Substitutions in a minibinder against ATP synthase subunit delta

The target is subunit delta of ATP synthase, the enzyme that uses an ion gradient to make ATP. The site combines helices and strands, with many nonpolar side chains and exposed backbone available for hydrogen bonds.

Target sequence: MSHALAKKYVNALVQGCNDNELEEVYQALMHLSQAYKVEKFNTIILSPNISKLDKETFVLSLLKTTDSKFVNFIKFLNSNDRLKYVPLIVKELAYQRALKSNTFEGTISTNFTMSEAQIKMLEDNFSKKFTAKIQLKNVLNAYPGIKVEIDDLGVEVSFSVERLKAQMSEHILKAI

Starting binder, 64 residues: MTDREQLEAALRKLPDHWRTMSDEDFNATIIEAFVLRLRLAPPNYSNDPFGMRVTPEVAERKRQ

Predicted structure:
Amino acid sequence: MSHALAKKYVNALVQGCNDNELEEVYQALMHLSQAYKVEKFNTIILSPNISKLDKETFVLSLLKTTDSKFVNFIKFLNSNDRLKYVPLIVKELAYQRALKSNTFEGTISTNFTMSEAQIKMLEDNFSKKFTAKIQLKNVLNAYPGIKVEIDDLGVEVSFSVERLKAQMSEHILKAI
Amino acid sequence: MTDREQLEAALRKLPDHWRTMSDEDFNATIIEAFVLRLRLAPPNYSNDPFGMRVTPEVAERKRQ
């Protein structure tokens, strides 16, 4: 449901903006989307006790841009109580931009830090495999192995160290 | 030497040494094995027995 709504708004932006206007709107939406990481901001946007006019004024005050396409888009979203969907709209717009540029971002989940050279080696191999420019960021977590996720390509590739160790221990036992 | 042969050789080193390898050396070997597996994986990645897969939900989004 909400993904379909985000596509509808992105399609409206694409149809209503030339390339320069769309870029300015995208950058403004990206900047605004960072505010959604702050809990107090979300409290204001979601509050039924704050008027649409006050929400509009608040959101526009956080940005220096006065681009008319962006302002009109914010007013349109707000009139339908849809300011909460800005992060999803930004995600969909970023996806369409990634398809056009054939450049995709992903993450490498590990429980150890990878060097820049190791990250570059994975980037190059994924770029070759998927015929695209792949940019990866190492994310330290408790994953017991290596997991690469490139969401916009629908790719999840994982390799479990525990499973590998178990397989290798089995081979050793059989050789004995 | 083919990518398959390189992968097999790298994996054979691990049974004898993985308990005594430094973390750095172990992690480098695991990354090498991952890359070799990626190269060997079939183009569509469906049902890879080594944990390489494309999730149905993300694949569905790509078909839009």

The binder's second helix lies against target residues including Leu122, Phe126, Ile146 and Phe159, while its short strand runs beside target Glu156 and Val157. All structures and effects on binding described here come from computational prediction, not from laboratory measurement. Each design alters the baseline, meaning the best binder so far, and its substitutions are carried forward only if it ranks higher.

1. Binder Pro15 rests against target Met168, and binder Val54 grazes target Gly154 and Glu156. Is predicted binding worse after p.Pro15Lys and p.Val54Leu than at the start? Prediction: No, it is better, and this design becomes the baseline. Lys15 keeps the Met168 contact, Leu54 brushes target Phe130 and Val155, and some contacts elsewhere disappear. The contacts do not explain the gain, and neither substitution can be credited alone.

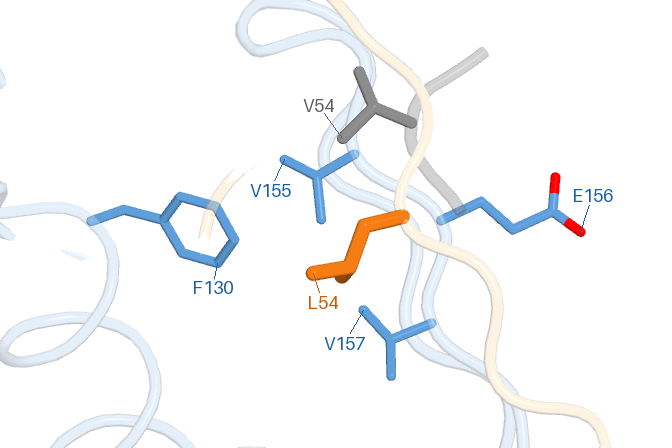
The p.Val54Leu substitution near target Phe130, Val155 and Glu156, with the old side chain gray, the new one orange and target residues blue. These views use one predicted model apiece and draw its polar contacts as dashes; the text follows the consensus of the predictions, so the two can differ.

2. Binder Phe34 sits among target Leu122, Phe126, Ile146, Val148 and Val157 to Phe159, while binder Gly51 hydrogen-bonds through its backbone to target Ser158. Are p.Phe34Trp and p.Gly51Thr together positive, negative or null for modelled affinity? Prediction: Strongly negative, most likely. Trp34 loses Phe126, and Thr51 bonds to the Ser158 backbone. The larger ring may fit the pocket poorly, or threonine may crowd the strand.

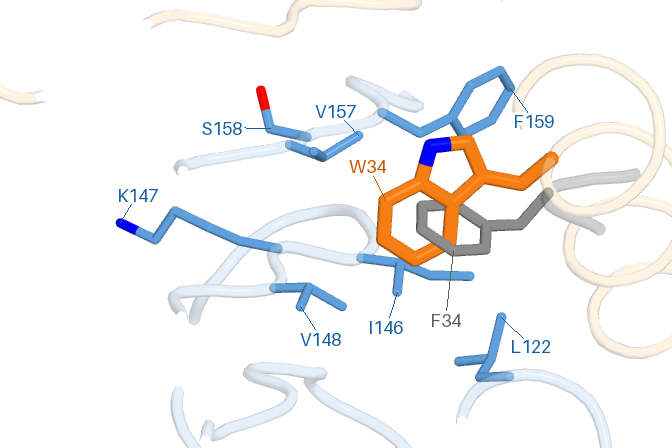
The p.Phe34Trp substitution among target Leu122, Ile146, Val148 and Phe159.

3. Binder Ile31 contacts target Phe112, Met114, Gln118 and Ile146, and Pro49, in a binder loop, meets target Gln167. How do p.Ile31Arg and p.Pro49Phe change expected affinity? Prediction: They probably lower it greatly. The binder cannot be placed reliably, so its new contacts are unknown. A charge in a largely nonpolar patch or the loss of proline's rigidity could be responsible.

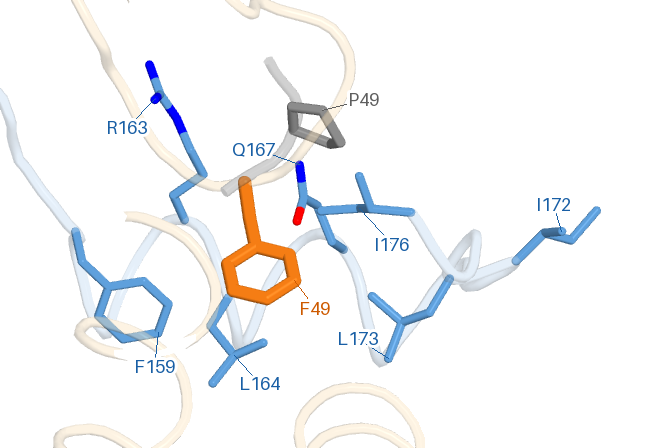
The p.Pro49Phe substitution with target Phe159, Arg163, Leu164 and Gln167.

4. Binder Leu38 lies against target Asn125, Phe126 and Lys129, and its backbone hydrogen-bonds to that lysine. Would p.Leu38Tyr be a predicted step backward? Prediction: Yes, binding worsens sharply. Tyr38 reaches target Val157 but gives up Asn125 and the hydrogen bond, suggesting that the ring is too bulky to sit as leucine does.

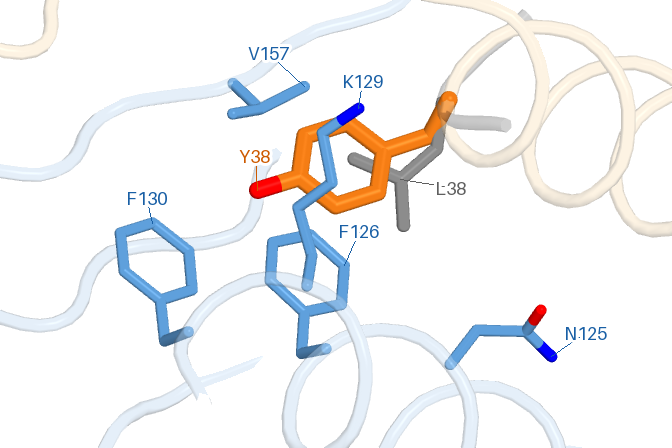
The p.Leu38Tyr substitution beside target Asn125, Phe126, Lys129 and Val157.

5. Binder Ile30 touches target Phe112, Ile146 and Phe159, and neighbouring Ile31 touches target Phe112, Met114, Gln118 and Ile146. Where does a design with p.Ile30Val and p.Ile31Thr stand relative to the baseline? Prediction: About level, so neither is kept. Both positions lose Phe112, while Val30 picks up target Val161. Smaller branched side chains apparently preserve enough of the packing.

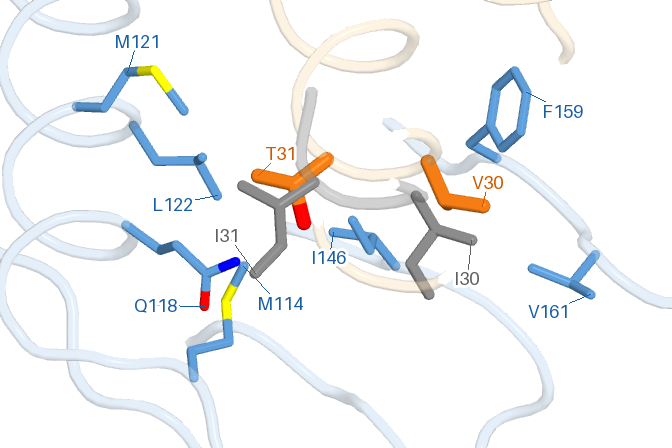
The p.Ile30Val and p.Ile31Thr substitutions near target Met114, Gln118, Ile146 and Phe159.

6. Binder Ile30 again starts against target Phe112, Ile146 and Phe159. Is the binder expected to be worse after p.Ile30Val alone? Prediction: No, it binds about the same. Valine, one carbon shorter, retains Ile146 and Phe159, so the contact from this position to Phe112 seems dispensable.

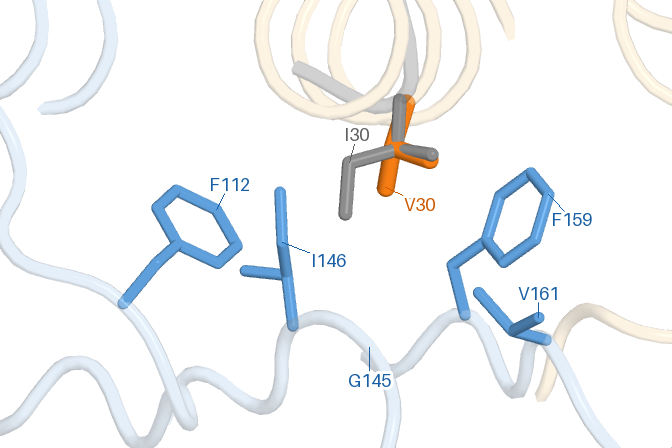
The p.Ile30Val substitution with target Phe112, Ile146 and Phe159.

7. Binder Leu38 contacts target Asn125, Phe126 and Lys129, whereas Lys62, in the binder's third helix, has no consistent partner. Do p.Leu38Trp and p.Lys62Trp rate as positive, negative or null for computed affinity? Prediction: Negative, most likely. Trp38 touches target Phe126 and Val157 and keeps its backbone bond to Lys129, but loses Asn125. Trp62 reaches target Lys129 and Phe130, and the binder shifts, adding contacts elsewhere. Bulk at position 38 may again be the problem, though the two effects are not separated.

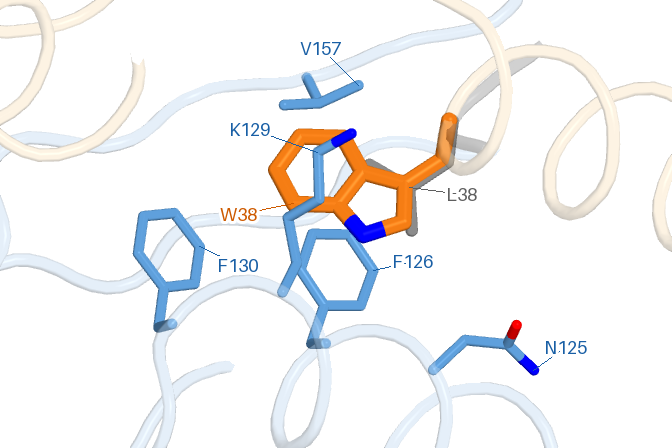
The p.Leu38Trp substitution beside target Phe126, Lys129 and Val157.

8. Binder Thr55, just beyond the strand, only skims target Gly154. How does p.Thr55Ser change predicted affinity? Prediction: It probably leaves it unchanged. Ser55 makes a backbone-to-backbone hydrogen bond with Gly154. Such a bond needs no particular side chain, and threonine's methyl group appears to matter little.

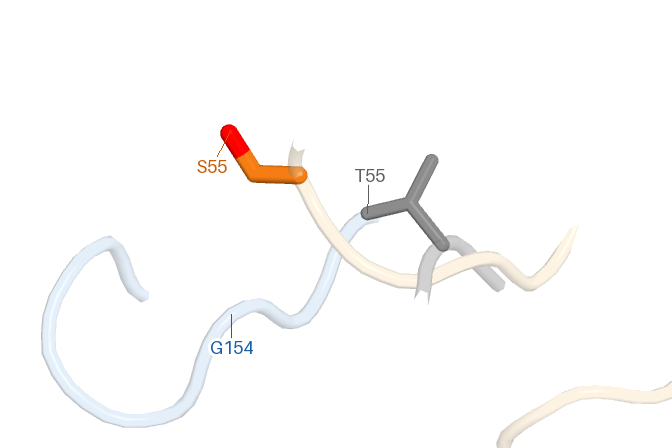
The p.Thr55Ser substitution next to target Gly154.

9. Binder Phe26, early in the second helix, leans on target Val161. Would p.Phe26Tyr be a step backward? Prediction: No, more like standing still. Tyr26 only grazes Val161, and as the binder shifts, its Arg37 gains contact with target Phe159 while its Phe50 loses it. These changes may offset each other.

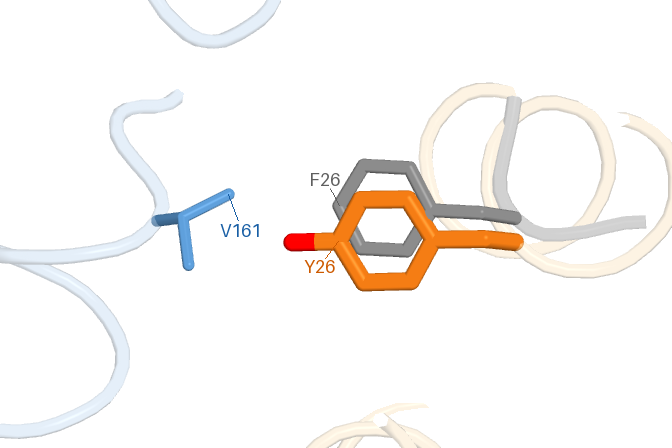
The p.Phe26Tyr substitution next to target Val161.

10. Binder Ile30 meets target Phe112, Ile146 and Phe159, and binder Arg63 brushes target His3 and Glu92. Where do p.Ile30Lys and p.Arg63His leave modelled binding? Prediction: Level with the baseline. The binder shifts, Lys30 keeps only Phe159, and His63 has no lasting contact. Lysine's flexible hydrocarbon stem may supply some packing while keeping its charge exposed.

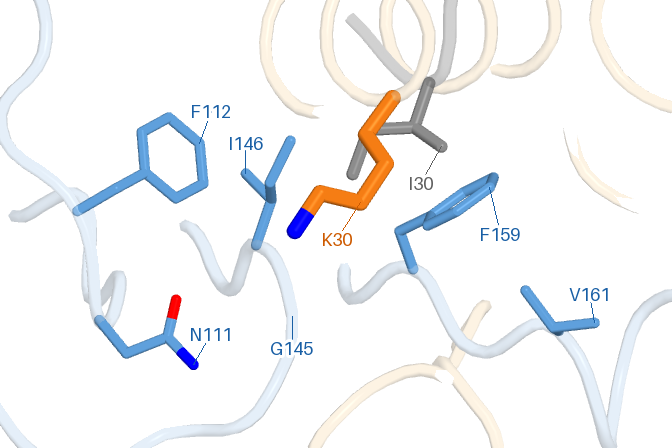
The p.Ile30Lys substitution with target Phe112, Ile146 and Phe159.

11. Binder Asn27, in the second helix, sits against target Phe112. Is predicted binding worse after p.Asn27Met than in the baseline? Prediction: Yes, it is worse. Met27 touches the same ring, so the contacts offer no explanation. An aromatic neighbour evidently does not guarantee that a more hydrophobic residue helps.

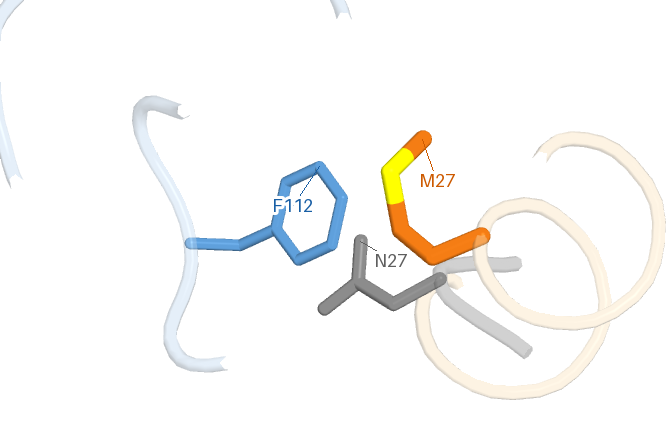
The p.Asn27Met substitution next to target Phe112.

12. Binder Asp48, in the loop before the strand, lightly contacts target Gln167, while binder Glu57 has no regular partner. Are p.Asp48Gly and p.Glu57Met positive, negative or null for expected affinity? Prediction: Positive, most likely, and both enter the baseline. The Gly48 backbone hydrogen-bonds to target Arg163, while Met57 makes no stable contact. Glycine may let the loop adopt a more suitable shape, although an indirect contribution from Met57 remains possible.

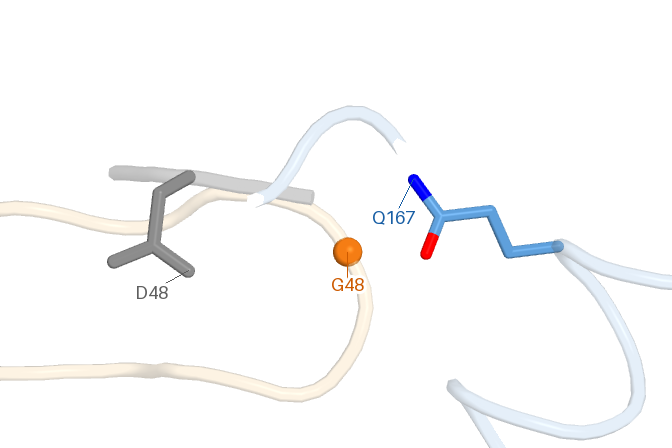
The p.Asp48Gly substitution near target Gln167.

13. Binder Val35 nestles against target Met121, Leu122 and Asn125, and binder Arg61 lies on target Tyr95. How do p.Val35Glu and p.Arg61Asn change computed affinity? Prediction: They probably lower it. Glu35 hydrogen-bonds to Asn125 and the Leu122 backbone, Asn61 scarcely reaches Tyr95, and binder Pro49 loses a backbone bond to target Arg163. The new bonds may not repay the cost of partly burying a charge, but position 61 could share the blame.

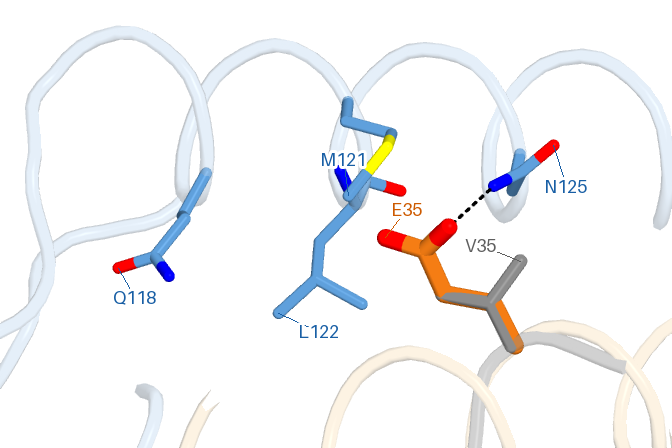
The p.Val35Glu substitution among target Met121, Leu122 and Asn125.

14. In the current baseline, binder Lys62 makes only glancing contact with target Tyr95. Would p.Lys62Leu be a step backward? Prediction: No, a step forward, and it joins the baseline. Leu62 settles against target Lys129 and Phe130. Binder Ile30 gains target Val161, and binder Ala33 and Phe34 gain target Phe159, though some other contacts lapse. Leucine plausibly suits the Phe130 ring and removes a like charge near Lys129. Trp62 reaches the same patch in design 7, where Trp38 may mask any benefit.

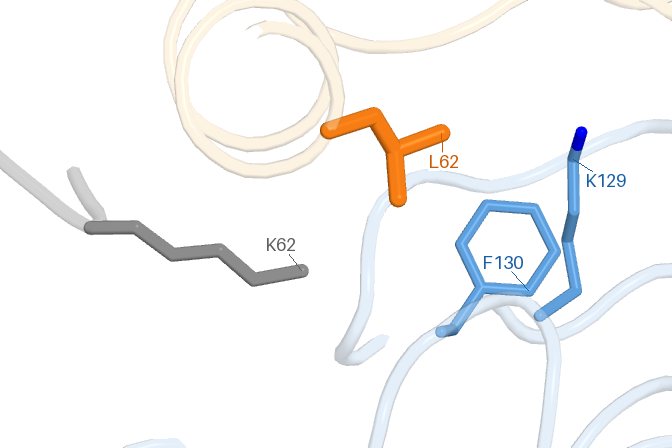
The p.Lys62Leu substitution beside target Lys129 and Phe130.

15. Binder Ala33 touches target Phe159, and the backbone of binder Gly48 bonds to target Arg163. Where does a design with p.Ala33Val and p.Gly48Asp stand in predicted binding? Prediction: Behind the baseline. Val33 still meets Phe159, but Asp48 has no steady partner and the binder shifts, its Leu11 and Arg37 losing interactions with target Ile176. This fits a preference for glycine suggested by design 12, though valine might also crowd the helix.

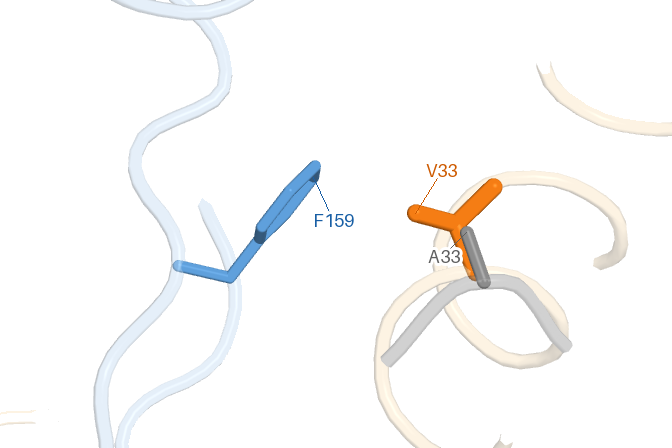
The p.Ala33Val substitution next to target Phe159.

16. Leu14, in the binder's first helix, skims target Leu164 and Met168, and Met52, in its strand, contacts target Val157. Is the binder expected to be worse after p.Leu14Met and p.Met52Phe? Prediction: Yes, it binds less well. Met14 sits more firmly on Leu164, and Phe52 adds target Lys129 and Phe130. However, binder Val58 loses Phe130, and binder Arg37 and Tyr45 lose interactions with target Ile176. The new ring may compete with the third helix for space, but its effect is not isolated.

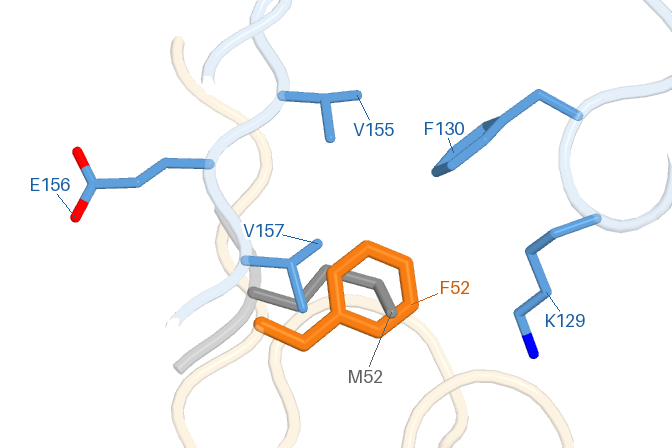
The p.Met52Phe substitution with target Lys129, Phe130 and Val157.

17. Binder Leu54 rests on target Phe130 and Val155, while binder Arg61 brushes target Asn102, Phe130, Thr131 and Leu153. Do p.Leu54Lys and p.Arg61Lys rate as positive, negative or null for modelled affinity? Prediction: Negative, most likely. Lys54 keeps the same neighbours, Lys61 has no stable contact, and the second helix loses packing against target Phe159 and Val161. A charge beside nonpolar residues at position 54 is a plausible cause, although Lys61 may contribute.

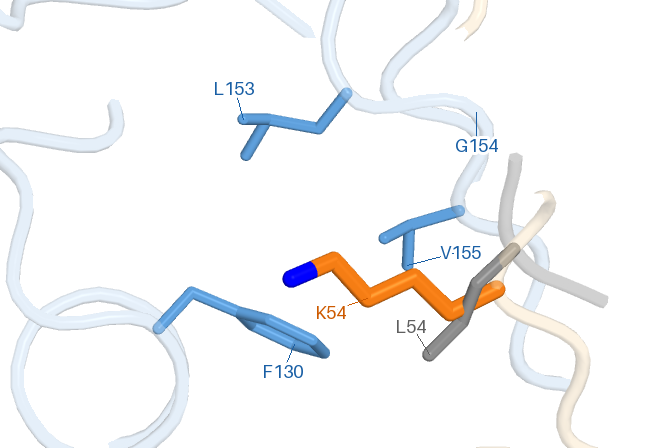
The p.Leu54Lys substitution near target Phe130, Leu153 and Val155.

18. Binder Arg37 lies against target Ile176, the end of that chain, and hydrogen-bonds to its backbone. How does p.Arg37Lys change predicted affinity? Prediction: It probably leaves it about the same, so Arg37 stays. Lys37 has no lasting contact, and binder Leu11, Tyr45 and Asn47 also lose interactions with target Ala175 or Ile176. This tail may be too mobile for those contacts to count for much.

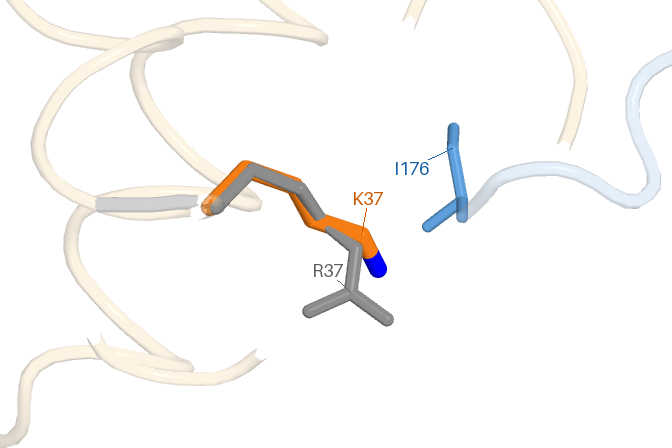
The p.Arg37Lys substitution next to target Ile176.

The best binder overall is design 14, which carries p.Pro15Lys, p.Asp48Gly, p.Val54Leu, p.Glu57Met and p.Lys62Leu. It is predicted to bind far better than the starting design, and its interface is modelled with confidence.

Final sequence: MTDREQLEAALRKLKDHWRTMSDEDFNATIIEAFVLRLRLAPPNYSNGPFGMRLTPMVAERLRQ

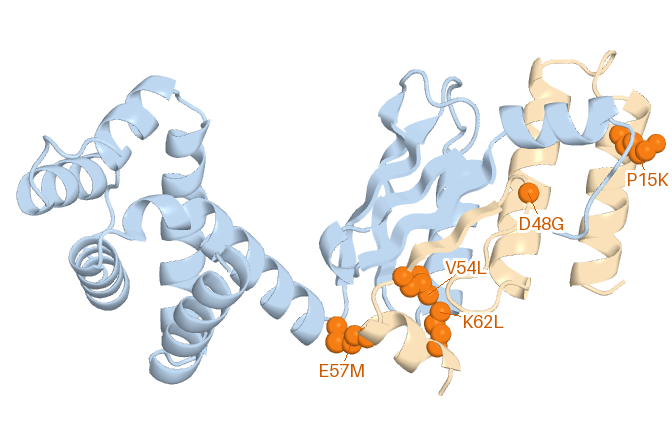
The whole final complex, with the target pale blue, the binder pale orange and side chains that differ from the start as orange spheres.

The predictions favor a binder with a closely fitted nonpolar face on its second helix. Binder Phe34 occupies the pocket lined by target Leu122, Phe126, Ile146 and Val148, binder Val35 covers target Met121, and binder Leu38 combines packing with a backbone bond to target Lys129. Alongside, the binder's strand and adjoining loops pair with the target backbone from Gly154 to Ser160, with a salt bridge from binder Arg53 to target Glu156. Leucine at binder position 62, against target Lys129 and Phe130, has the clearest support as an improvement. Glycine at 48 and leucine at 54 also appear favored, though only on evidence from paired substitutions.

Binder positions 26, 30, 37 and 55 tolerate the replacements tried, and position 31 accepts threonine alongside Val30. The predictions argue against large aromatic rings at binder position 38 and methionine at 27. With less certainty, because each comes with another substitution, they also disfavor extra bulk at 34 or 52 and charged side chains at 31, 35 or 54.